Sequence changes in a helical minibinder against a STAS domain-containing protein

The target is a STAS domain-containing protein from Pseudomonadota, and the sequence used here may be one domain of a longer chain. STAS domains are best known from sulfate transporters and from bacterial anti-sigma factor antagonists. The binder is a helical minibinder of 94 residues.

Target sequence: MIALEGDVLRVSGAMRLPEAGALRDKGLALLKSARSIDLSGVNDVDSSAIAVLLAWERASVGPGGPLPVTGAPAGLTSLARLYEVSSFCGLDAEASVAS

Starting binder sequence: MSESAAERILRRIRSGADAEDDPEARYRAAAEELEEQLEDSESAPLYDLLGLVYAKAGDRESLLSLRDRLRERAAEGSSLEEAVEVVEEYLEEQ

This is the structural model for those sequences.
């Protein structure tokens, strides 16, 4: 599930390969009105979750810069570190804010 | 204690590369994992990540091959035109 709640793009459930295309497209449509991305409801991820975040953040860099991501599950942050793309996914901003 | 999809992927990539000694080997292992996932189903977001991983590995030849694959699939009607653009940008950065 993906929805815009105020200015927060909220995702819940699985972010895996079968869901990736729909999540990418729906999120791109909603990002114009978003100021952050909340993944606290996400409970299952694979590498496609990183790909979806990269697509969303790539689309948002021109007009407003990278959107911060909050509530990312540990599997997602570990994959982002493995690919060395945490800053491209808005995860570095979360770490800076959270500390 | 079942292993999540993310944990399985991390274990496979780490076992295929010594992360302390060879970052390029780690990126190649990640690319191999992504190629395996794409054999089962086509995903424009996953192609974008594959392009990034090849770019981080400095593997221009694989990026060129990926670009050509994506151009062909887009011409066949797949929705991959944006993935072509992403890979082309990575090639310009090489």
């Amino acid at each position: 599930m993906i929805a815009l709640e105020g200015d927060v793009l909220r995702v819940s459930g699985a972010m895996r390969l079968p869901e990736a295309g729909a999540l990418r497209d729906k999120g791109l449509a909603l990002l114009k009105s978003a100021r952050s991305i909340d993944l606290s409801g996400v409970n299952d991820v694979d590498s496609s979750a990183i790909a979806v975040l990269l697509a969303w953040e790539r689309a948002s860099v021109g007009p407003g810069g990278p959107l911060p991501v909050t509530g990312a599950p540990a599997g997602l942050t570990s994959l982002a570190r493995l690919y060395e793309v945490s800053s491209f996914c808005g995860l570095d901003a979360e770490a800076s804010v959270a500390s | 204690m079942s292993e999540s999809a993310a944990e399985r992927i991390l274990r496979r990539i780490r076992s295929g590369a010594d992360a302390e000694d060879d970052p390029e080997a780690r990126y190649r292992a990640a690319a191999e994992e992504l190629e395996e996932q794409l054999e089962d189903s086509e995903s424009a977001p996953l192609y974008d990540l594959l392009g990034l991983v090849y770019a981080k590995a400095g593997d221009r030849e694989s990026l060129l091959s990926l670009r050509d694959r994506l151009r062909e699939r887009a011409a066949e009607g797949s929705s991959l035109e944006e993935a072509v653009e992403v890979v082309e940008e990575y090639l310009e950065e090489q």

Structures and outcomes alike are computed: the text reports predicted changes in binding, and no binding has been measured. Whether any of these designs really binds is unknown.

The site on the target is mostly helical and mixes greasy and charged surface. Its nonpolar side includes Leu17, Ala20, Ile50, Ala51, Val52, Leu54, Leu79, Leu82, Val85 and Phe88, with Tyr83 among them. Arg16, Arg24 and Arg58 bring positive charge; Asp44, Asp46 and Glu84 bring negative charge. In the starting model, binder helix 1 lies against target residues Val45, Asp46, Gly75, Ser78, Leu79 and Leu82. Helix 2 meets Leu82, Tyr83 and Glu84, helix 3 covers much of the nonpolar surface, and helix 5 reaches Arg24 and Arg58. This design is the first reference, and each variant is compared with the best design so far.

The first variant combines two binder mutations, leucine 49 to valine in helix 3 and tyrosine 90 to aspartate in helix 5. It is a far poorer predicted binder, and the reference stands. In the reference, Leu49 touches target residues Ser47, Ile50, Ala51 and Tyr83, while Tyr90 only grazes Arg58. The variant has no reliable modelled complex, so its new contacts cannot be read. Valine is smaller than leucine and may fill the nonpolar contact less well, but the two mutations are not separated.

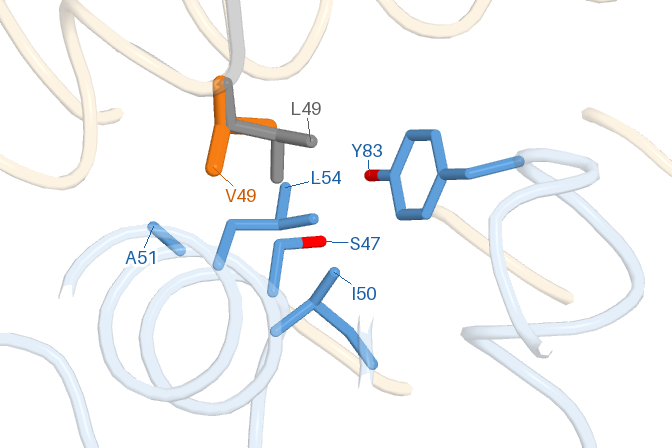
Close-up of leucine 49 to valine, laid onto the earlier design's pose, with the old side chain in gray, the new one in orange and target residues Ser47, Ile50, Ala51, Leu54 and Tyr83 in blue. Throughout, dashed lines are the polar contacts of just the one model drawn; the text counts only contacts that most of the models share.

The next variant carries arginine 26 to asparagine in helix 2 and glutamate 82 to isoleucine in helix 5. Predicted binding is reduced, and the reference is kept. Arg26 forms a salt bridge with the target's Glu84 and hydrogen-bonds to the backbone of Leu82; Glu82 forms a salt bridge with the target's Arg24. Neither new side chain carries a charge, so the loss of both ion pairs is a likely reason, although the variant's own pose is too uncertain to confirm it.

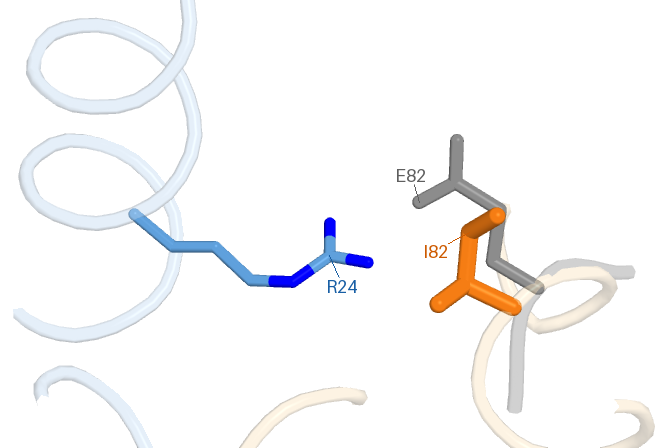
Close-up of glutamate 82 to isoleucine, laid onto the earlier design's pose, with target residue Arg24.

Tyrosine 27 to isoleucine in helix 2 is then joined to proline 45 to isoleucine in helix 3. Predicted binding is essentially unchanged, and the reference is not replaced. Ile27 still touches the target's Glu84 but loses the tyrosine's hydrogen bond to it. Ile45 stays against Ala20, Arg24 and Ala51 and gives up Val52, while Arg26 loses its hydrogen bond to the backbone of Leu82. These small losses leave no visible mark on the prediction, and the contacts do not show what offsets them.

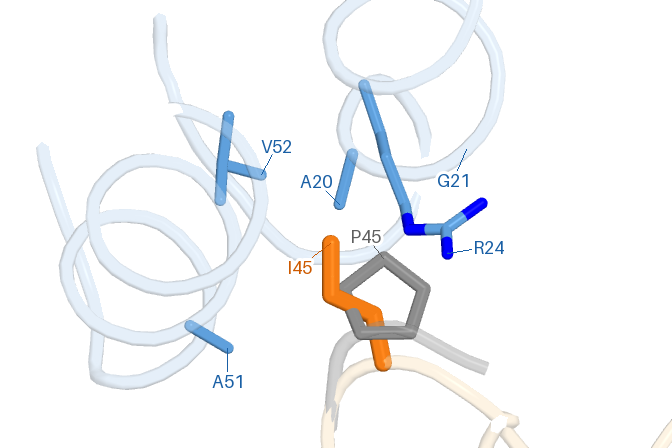
Close-up of proline 45 to isoleucine, with target residues Ala20, Gly21, Arg24, Ala51 and Val52.

Another variant places leucine at the same helix 3 position, proline 45 to leucine, together with lysine 56 to arginine further along that helix. It is a better predicted binder and becomes the reference. Leu45 keeps the proline's contacts with Ala20, Arg24, Ala51 and Val52. Arg56 keeps the hydrogen bond to the backbone of Glu84 and now lies against Phe88 instead of the Glu84 side chain. Elsewhere, Leu34 gains Tyr83, Gln37 gains a hydrogen bond to Ser47 and Leu52 gains Phe88, whereas Tyr27 loses its hydrogen bond to Glu84 and Leu49 loses Ala51. The wider nonpolar contact may account for the gain, which belongs to the pair.

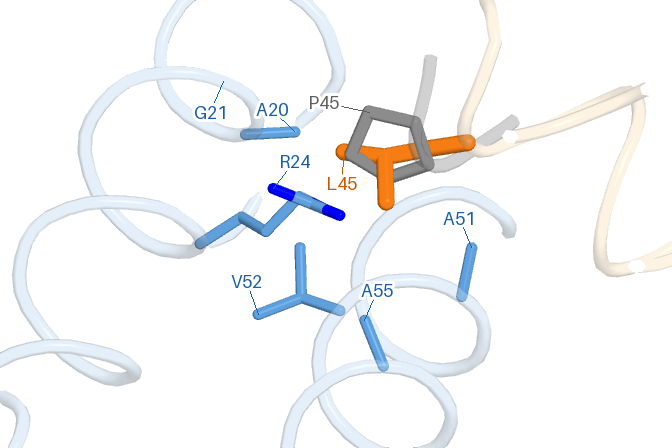
Close-up of proline 45 to leucine, with target residues Ala20, Gly21, Arg24, Ala51, Val52 and Ala55.

On this new reference, leucine 52 to arginine in helix 3 is paired with glutamate 82 to isoleucine in helix 5. The predicted effect is strongly negative, and both mutations are dropped. Leu52 lies against the target's Leu54, Val85 and Phe88, an entirely nonpolar group that offers a charged arginine no partner. Glu82 again gives up its salt bridge with Arg24. Either change could plausibly hurt; with no dependable pose for the variant, their shares remain unknown.

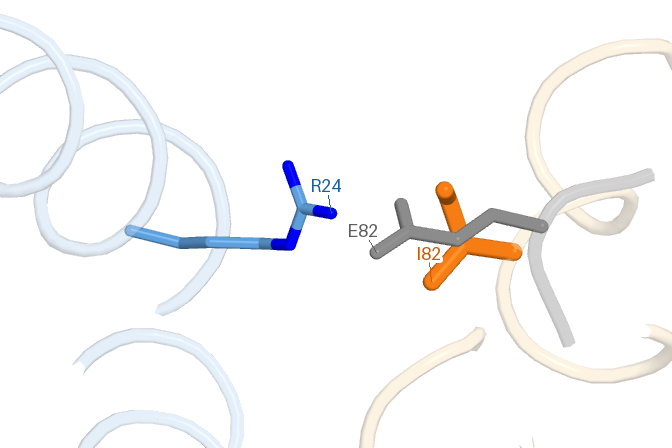
Close-up of glutamate 82 to isoleucine, laid onto the earlier design's pose, with target residue Arg24.

Two helix 2 mutations come next, leucine 34 to tryptophan and glutamine 37 to lysine. Together they make a far poorer predicted binder, so the reference is retained. Leu34 rests against the target's Tyr83, and Gln37 hydrogen-bonds to Ser47. Tryptophan is much bulkier than leucine and may not fit in the same space, but the model gives no trustworthy placement for either new side chain.

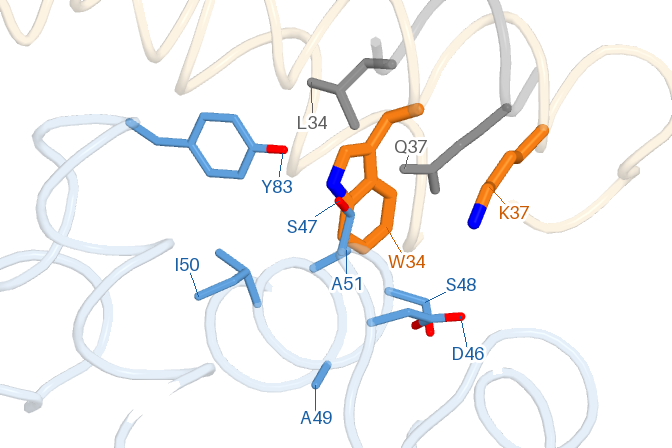
Close-up of leucine 34 to tryptophan and glutamine 37 to lysine, laid onto the earlier design's pose, with target residues Asp46, Ser47, Ser48, Ala49, Ile50, Ala51 and Tyr83.

Methionine 1 to serine, in the loop at the start of the chain, accompanies leucine 10 to asparagine in helix 1. Predicted binding is improved, and the variant is the new reference. Residue 1 has no lasting contact with the target before or after. Leu10 touches Ser78 in the previous reference, and Asn10 touches Leu82 instead, while Leu49 loses Ser47. Nothing in these contacts explains the improvement.

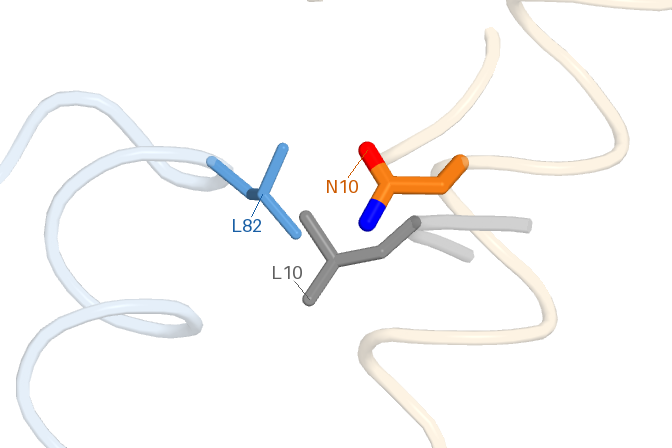
Close-up of leucine 10 to asparagine, with the old binder laid onto the new pose, and target residue Leu82.

The following variant changes position 10 again, asparagine 10 to glycine, and adds tyrosine 27 to arginine in helix 2. It is a better predicted binder still, and it is carried forward. Gly10, with no side chain, hardly reaches Leu82. Tyr27 has no lasting contact in the reference, but Arg27 forms a salt bridge with the target's Glu84. In helix 1, Ala5 gains Asp46, Ala6 gains Gly75, and Ile9 exchanges Leu82 and Tyr83 for Leu79. The new pairing of opposite charges is a reasonable explanation, though not an isolated one.

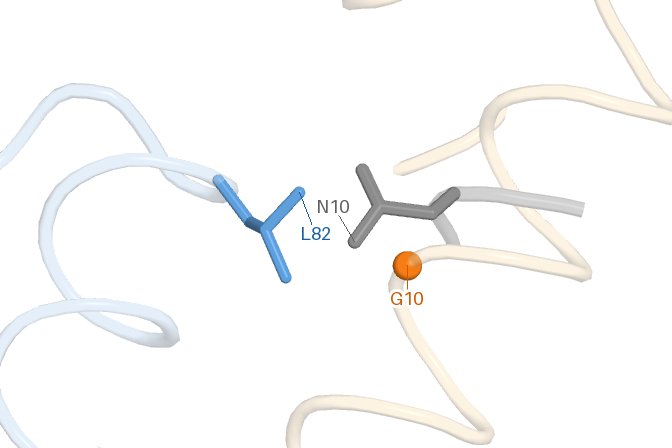
Close-up of asparagine 10 to glycine, with target residue Leu82.

Arginine 27 to tyrosine, which restores the starting residue, is combined with glutamine 37 to methionine, also in helix 2. Predicted binding is greatly reduced, and the reference does not change. Tyr27 has no steady partner, so Arg27's salt bridge with Glu84 disappears, although Arg26 now forms one with the same residue. Gln37 hydrogen-bonds to Ser47 and Tyr83; Met37 merely touches Asp46 and Ser47. Leu49 also loses Leu54, and both Leu52 and Arg56 lose Phe88. Methionine cannot replace the polar side chain's hydrogen bonds, which may contribute to the result.

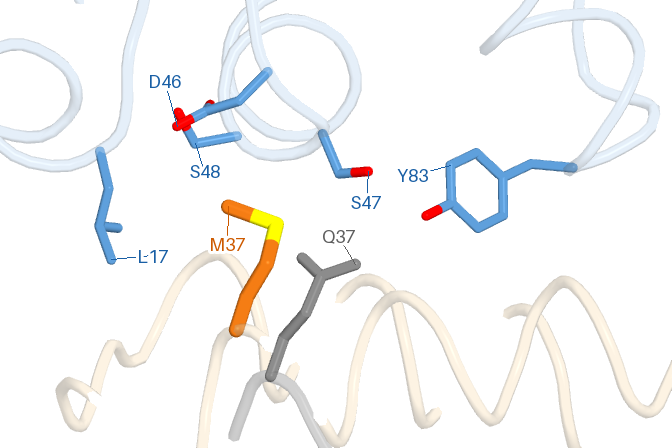
Close-up of glutamine 37 to methionine, with target residues Leu17, Asp46, Ser47, Ser48 and Tyr83.

Isoleucine 9 to glycine in helix 1 is tried with leucine 52 to alanine in helix 3. This is a poorer predicted binder, and the reference holds. Ile9 loses its contact with the target's Leu79, and Ala52 only skims Leu54, Val85 and Phe88, where leucine sits firmly. Ala5 also loses Asp46, and Ala6 loses Gly75 and Leu79. Removing nonpolar bulk from both helices probably weakens the modelled interface, in proportions that cannot be assigned.

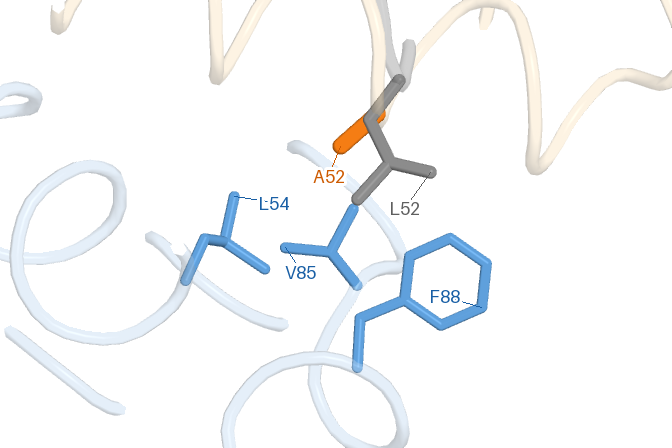
Close-up of leucine 52 to alanine, with target residues Leu54, Val85 and Phe88.

Glycine 10 to leucine brings back the starting residue in helix 1, alongside aspartate 48 to glutamate in helix 3. The predicted effect is positive, and the variant becomes the reference. Leu10 now lies against Ser78, Leu79 and Leu82, where glycine offers almost nothing. Asp48 has no steady contact, but Glu48 forms a salt bridge with the target's Arg58. Ala6 gains a backbone-to-backbone hydrogen bond with Val45, and Ile9 gains Asp46; against this, Ala5 loses Asp46 and Arg8 comes near the like-charged Arg16. Added nonpolar contact and a new ion pair both fit the improvement.

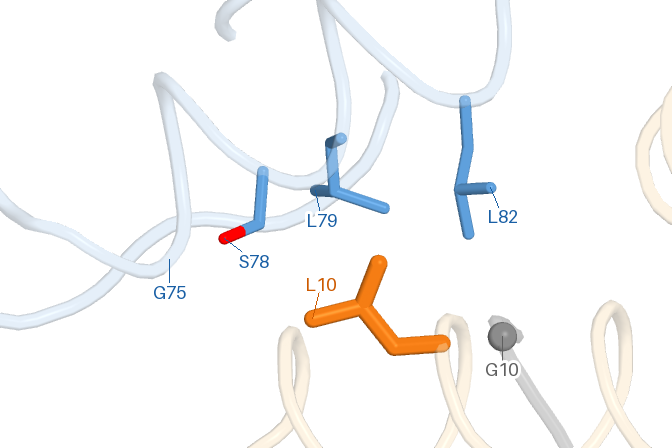
Close-up of glycine 10 to leucine, with target residues Gly75, Ser78, Leu79 and Leu82.

Serine 43 to tyrosine, in the loop before helix 3, is joined to leucine 49 to alanine within that helix. It is a far poorer predicted binder, and neither mutation is kept. Ser43 only brushes the target's Leu17, whereas Leu49 lies against Ser47, Ile50, Leu54 and Tyr83. Alanine is too small to cover the same surface, a likely part of the problem, but the variant's pose is unreliable and the bulky Tyr43 may also matter.

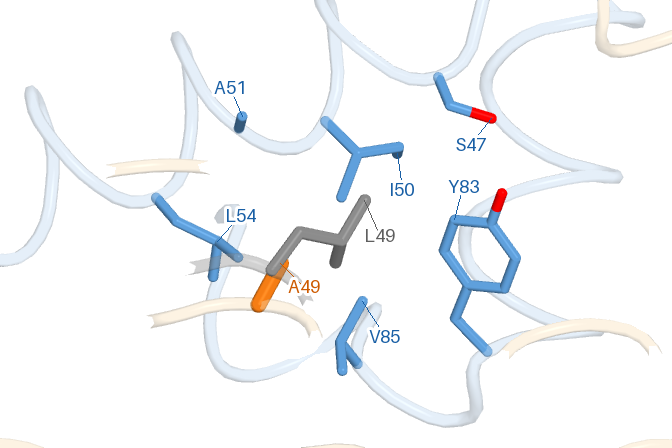
Close-up of leucine 49 to alanine, with target residues Ser47, Ile50, Ala51, Leu54, Tyr83 and Val85.

Also in helix 3, leucine 46 to glutamine is combined with arginine 56 to histidine. Predicted binding is reduced, and the reference remains in place. Gln46 keeps the target's Leu17 but loses Ser47 and Ser48. His56 touches Glu84 and gives up both the hydrogen bond to that residue's backbone and the contact with Phe88. Leu49 loses Leu54, while Arg8 moves away from Arg16. The lost contacts at both positions suit the result, and neither can be singled out.

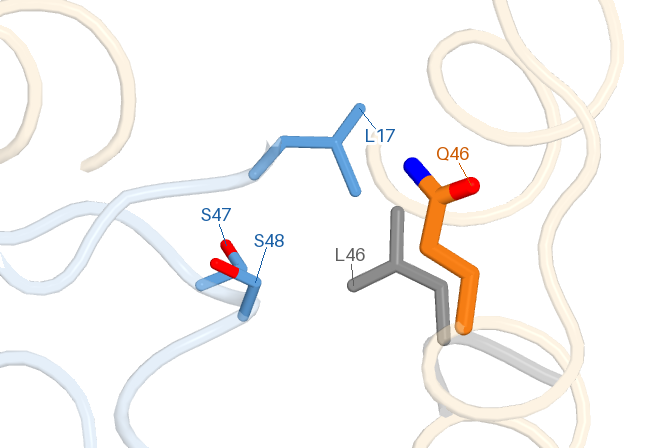
Close-up of leucine 46 to glutamine, with target residues Leu17, Ser47 and Ser48.

Alanine 5 to serine in helix 1 comes with serine 43 to leucine in the loop before helix 3. The predicted effect is strongly negative, so the reference is unchanged. Yet Ser5 gains hydrogen bonds to the target's Arg16 and Asp44, including one from its own backbone to Asp44, and Leu43 only grazes Leu17 and Ala20. Ala6 gains Val45 and Leu49 gains Ala51, while Leu10 loses Leu82, Ile13 loses Tyr83 and Leu46 loses Ser47. These mixed changes do not account for so large a drop.

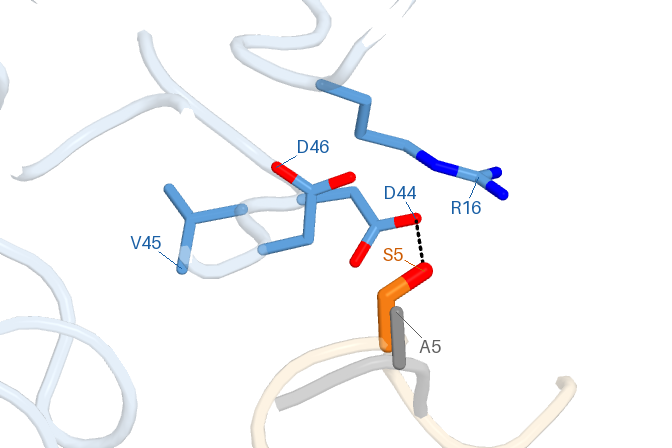
Close-up of alanine 5 to serine, with target residues Arg16, Asp44, Val45 and Asp46.

Leucine 45 to arginine and glutamate 48 to valine, both in helix 3, form the next variant. Predicted binding falls heavily, and the reference is retained. Leu45 lies against Ala20, Arg24 and Ala51, so an arginine here would bring positive charge towards the target's own Arg24. Valine 48 cannot maintain the salt bridge with Arg58. Both charge changes look unfavorable, but the pose is unreliable and the pair is not separated.

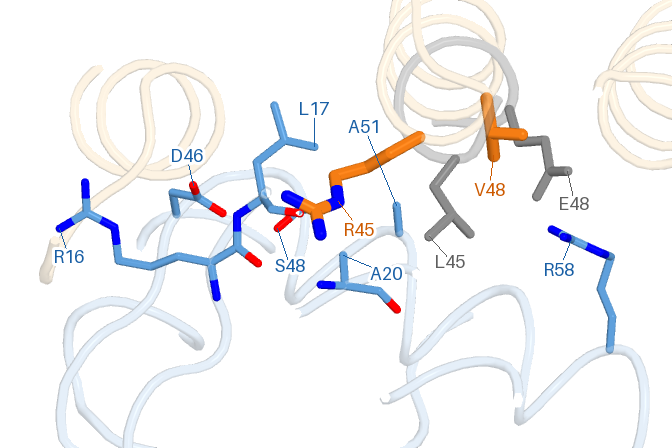
Close-up of leucine 45 to arginine and glutamate 48 to valine, laid onto the earlier design's pose, with target residues Arg16, Leu17, Ala20, Asp46, Ser48, Ala51 and Arg58.

Leucine 45 to glycine is then paired with leucine 46 to isoleucine at the neighboring position in helix 3. Predicted binding is about the same, and the reference is kept. Gly45 only skims Ala51, and Ile46 holds Ser47 while losing Leu17 and Ser48. Leu49 exchanges Ser47 for Val85, and Arg8 is no longer close to Arg16. The loss of side-chain contact would suggest a weaker interface, so the contacts leave this result unexplained.

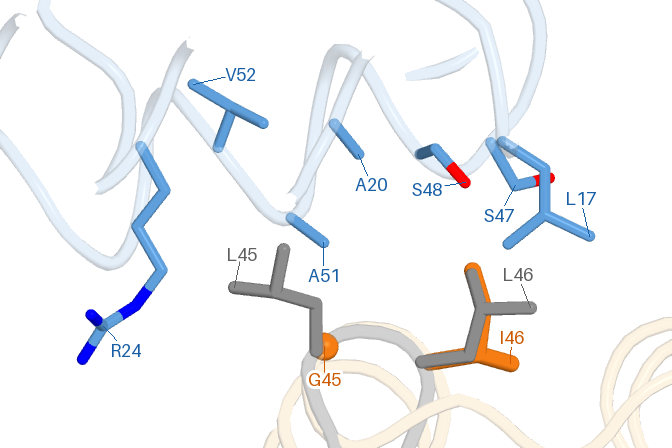
Close-up of leucine 46 to isoleucine and leucine 45 to glycine, with target residues Leu17, Ala20, Arg24, Ser47, Ser48, Ala51 and Val52.

Helix 1 is altered by isoleucine 9 to asparagine and isoleucine 13 to phenylalanine. The result is a far poorer predicted binder, and the reference stands. Asn9 loses Asp46 and Leu79, and Phe13 keeps Leu82 but loses Tyr83. Ala6 also loses Gly75 and its backbone-to-backbone hydrogen bond with Val45, while Arg8 moves away from Arg16. Replacing a nonpolar side chain with polar asparagine is a probable contributor, although the larger phenylalanine may share the effect.

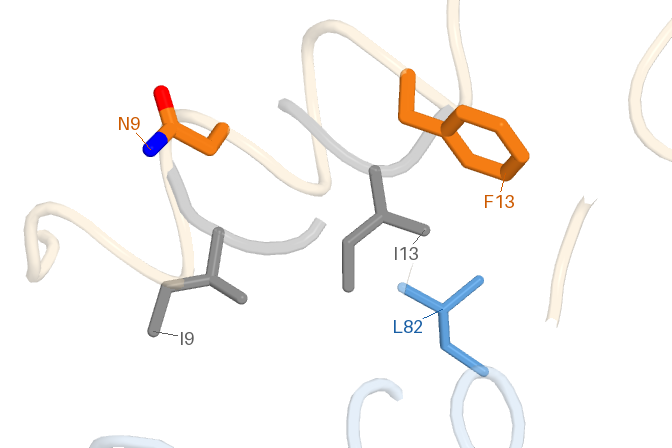
Close-up of isoleucine 9 to asparagine and isoleucine 13 to phenylalanine, with the old binder laid onto the new pose, and target residue Leu82.

Glutamine 37 to arginine in helix 2 is tested with leucine 49 to lysine in helix 3. Predicted binding is greatly reduced, and the reference is not replaced. Gln37 hydrogen-bonds to Ser47, and Leu49 lies against Ser47, Ile50, Leu54 and Tyr83. A charged lysine is poorly suited to that largely nonpolar surface, which may explain much of the loss, but no dependable pose shows where either new side chain goes.

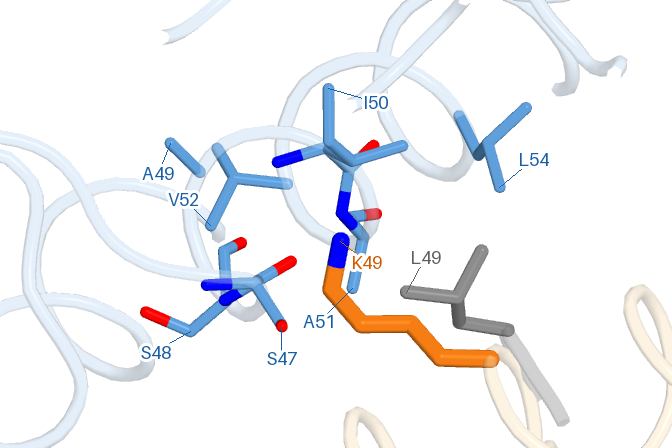
Close-up of leucine 49 to lysine, laid onto the earlier design's pose, with target residues Ser47, Ser48, Ala49, Ile50, Ala51, Val52 and Leu54.

The best design overall is therefore the variant that restores leucine 10 and introduces glutamate 48. Relative to the starting binder it carries serine 1, arginine 27, leucine 45, glutamate 48 and arginine 56, and it is a far better predicted binder, with a confidently modelled interface.

Final binder sequence: SSESAAERILRRIRSGADAEDDPEARRRAAAEELEEQLEDSESALLYELLGLVYARAGDRESLLSLRDRLRERAAEGSSLEEAVEVVEEYLEEQ

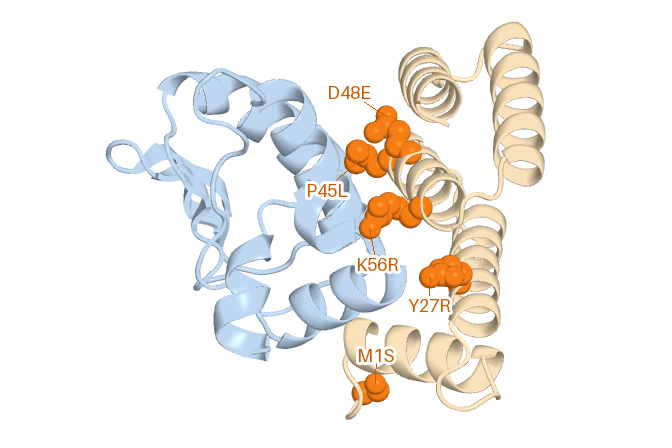
The whole final complex, with the target in pale blue, the binder in pale orange and the side chains that differ from the start as orange spheres.

Taken together, the predictions favor a binder that places a nonpolar core against this target and surrounds it with matched charges. Position 49 gives the most consistent signal: valine, alanine and lysine all accompany large predicted losses, each with a different partner mutation, so leucine is favored beside Ile50, Leu54 and Tyr83. Leucine at 52 and isoleucine at 9 are also favored, since their shortened or polar replacements appear only in poorer variants. At 46, isoleucine appears in a variant with unchanged predicted binding and glutamine in a poorer one, which hints at a nonpolar preference.

Around this core, the predictions favor arginine at 26 and 27 facing Glu84, glutamate at 48 facing Arg58, and glutamate at 82 facing Arg24. Arginine at 56 is favored over histidine, and glutamine at 37 over lysine, methionine or arginine. All of these rest on paired mutations, so the share of each position is uncertain.

Other positions are less demanding or less clear. Position 10 accepts asparagine, glycine and leucine within successive improvements, so its own preference is unresolved. Position 45 tolerates isoleucine and even glycine without a predicted loss, and leucine there belongs to an improved pair; arginine, near Arg24, is best avoided. The predictions also advise caution with larger side chains at 13, 34 and 43, and with serine at 5, whose added hydrogen bonds come with a large predicted loss. Above all, they favor avoiding charge against the nonpolar surface and keeping the ion pairs at its edge.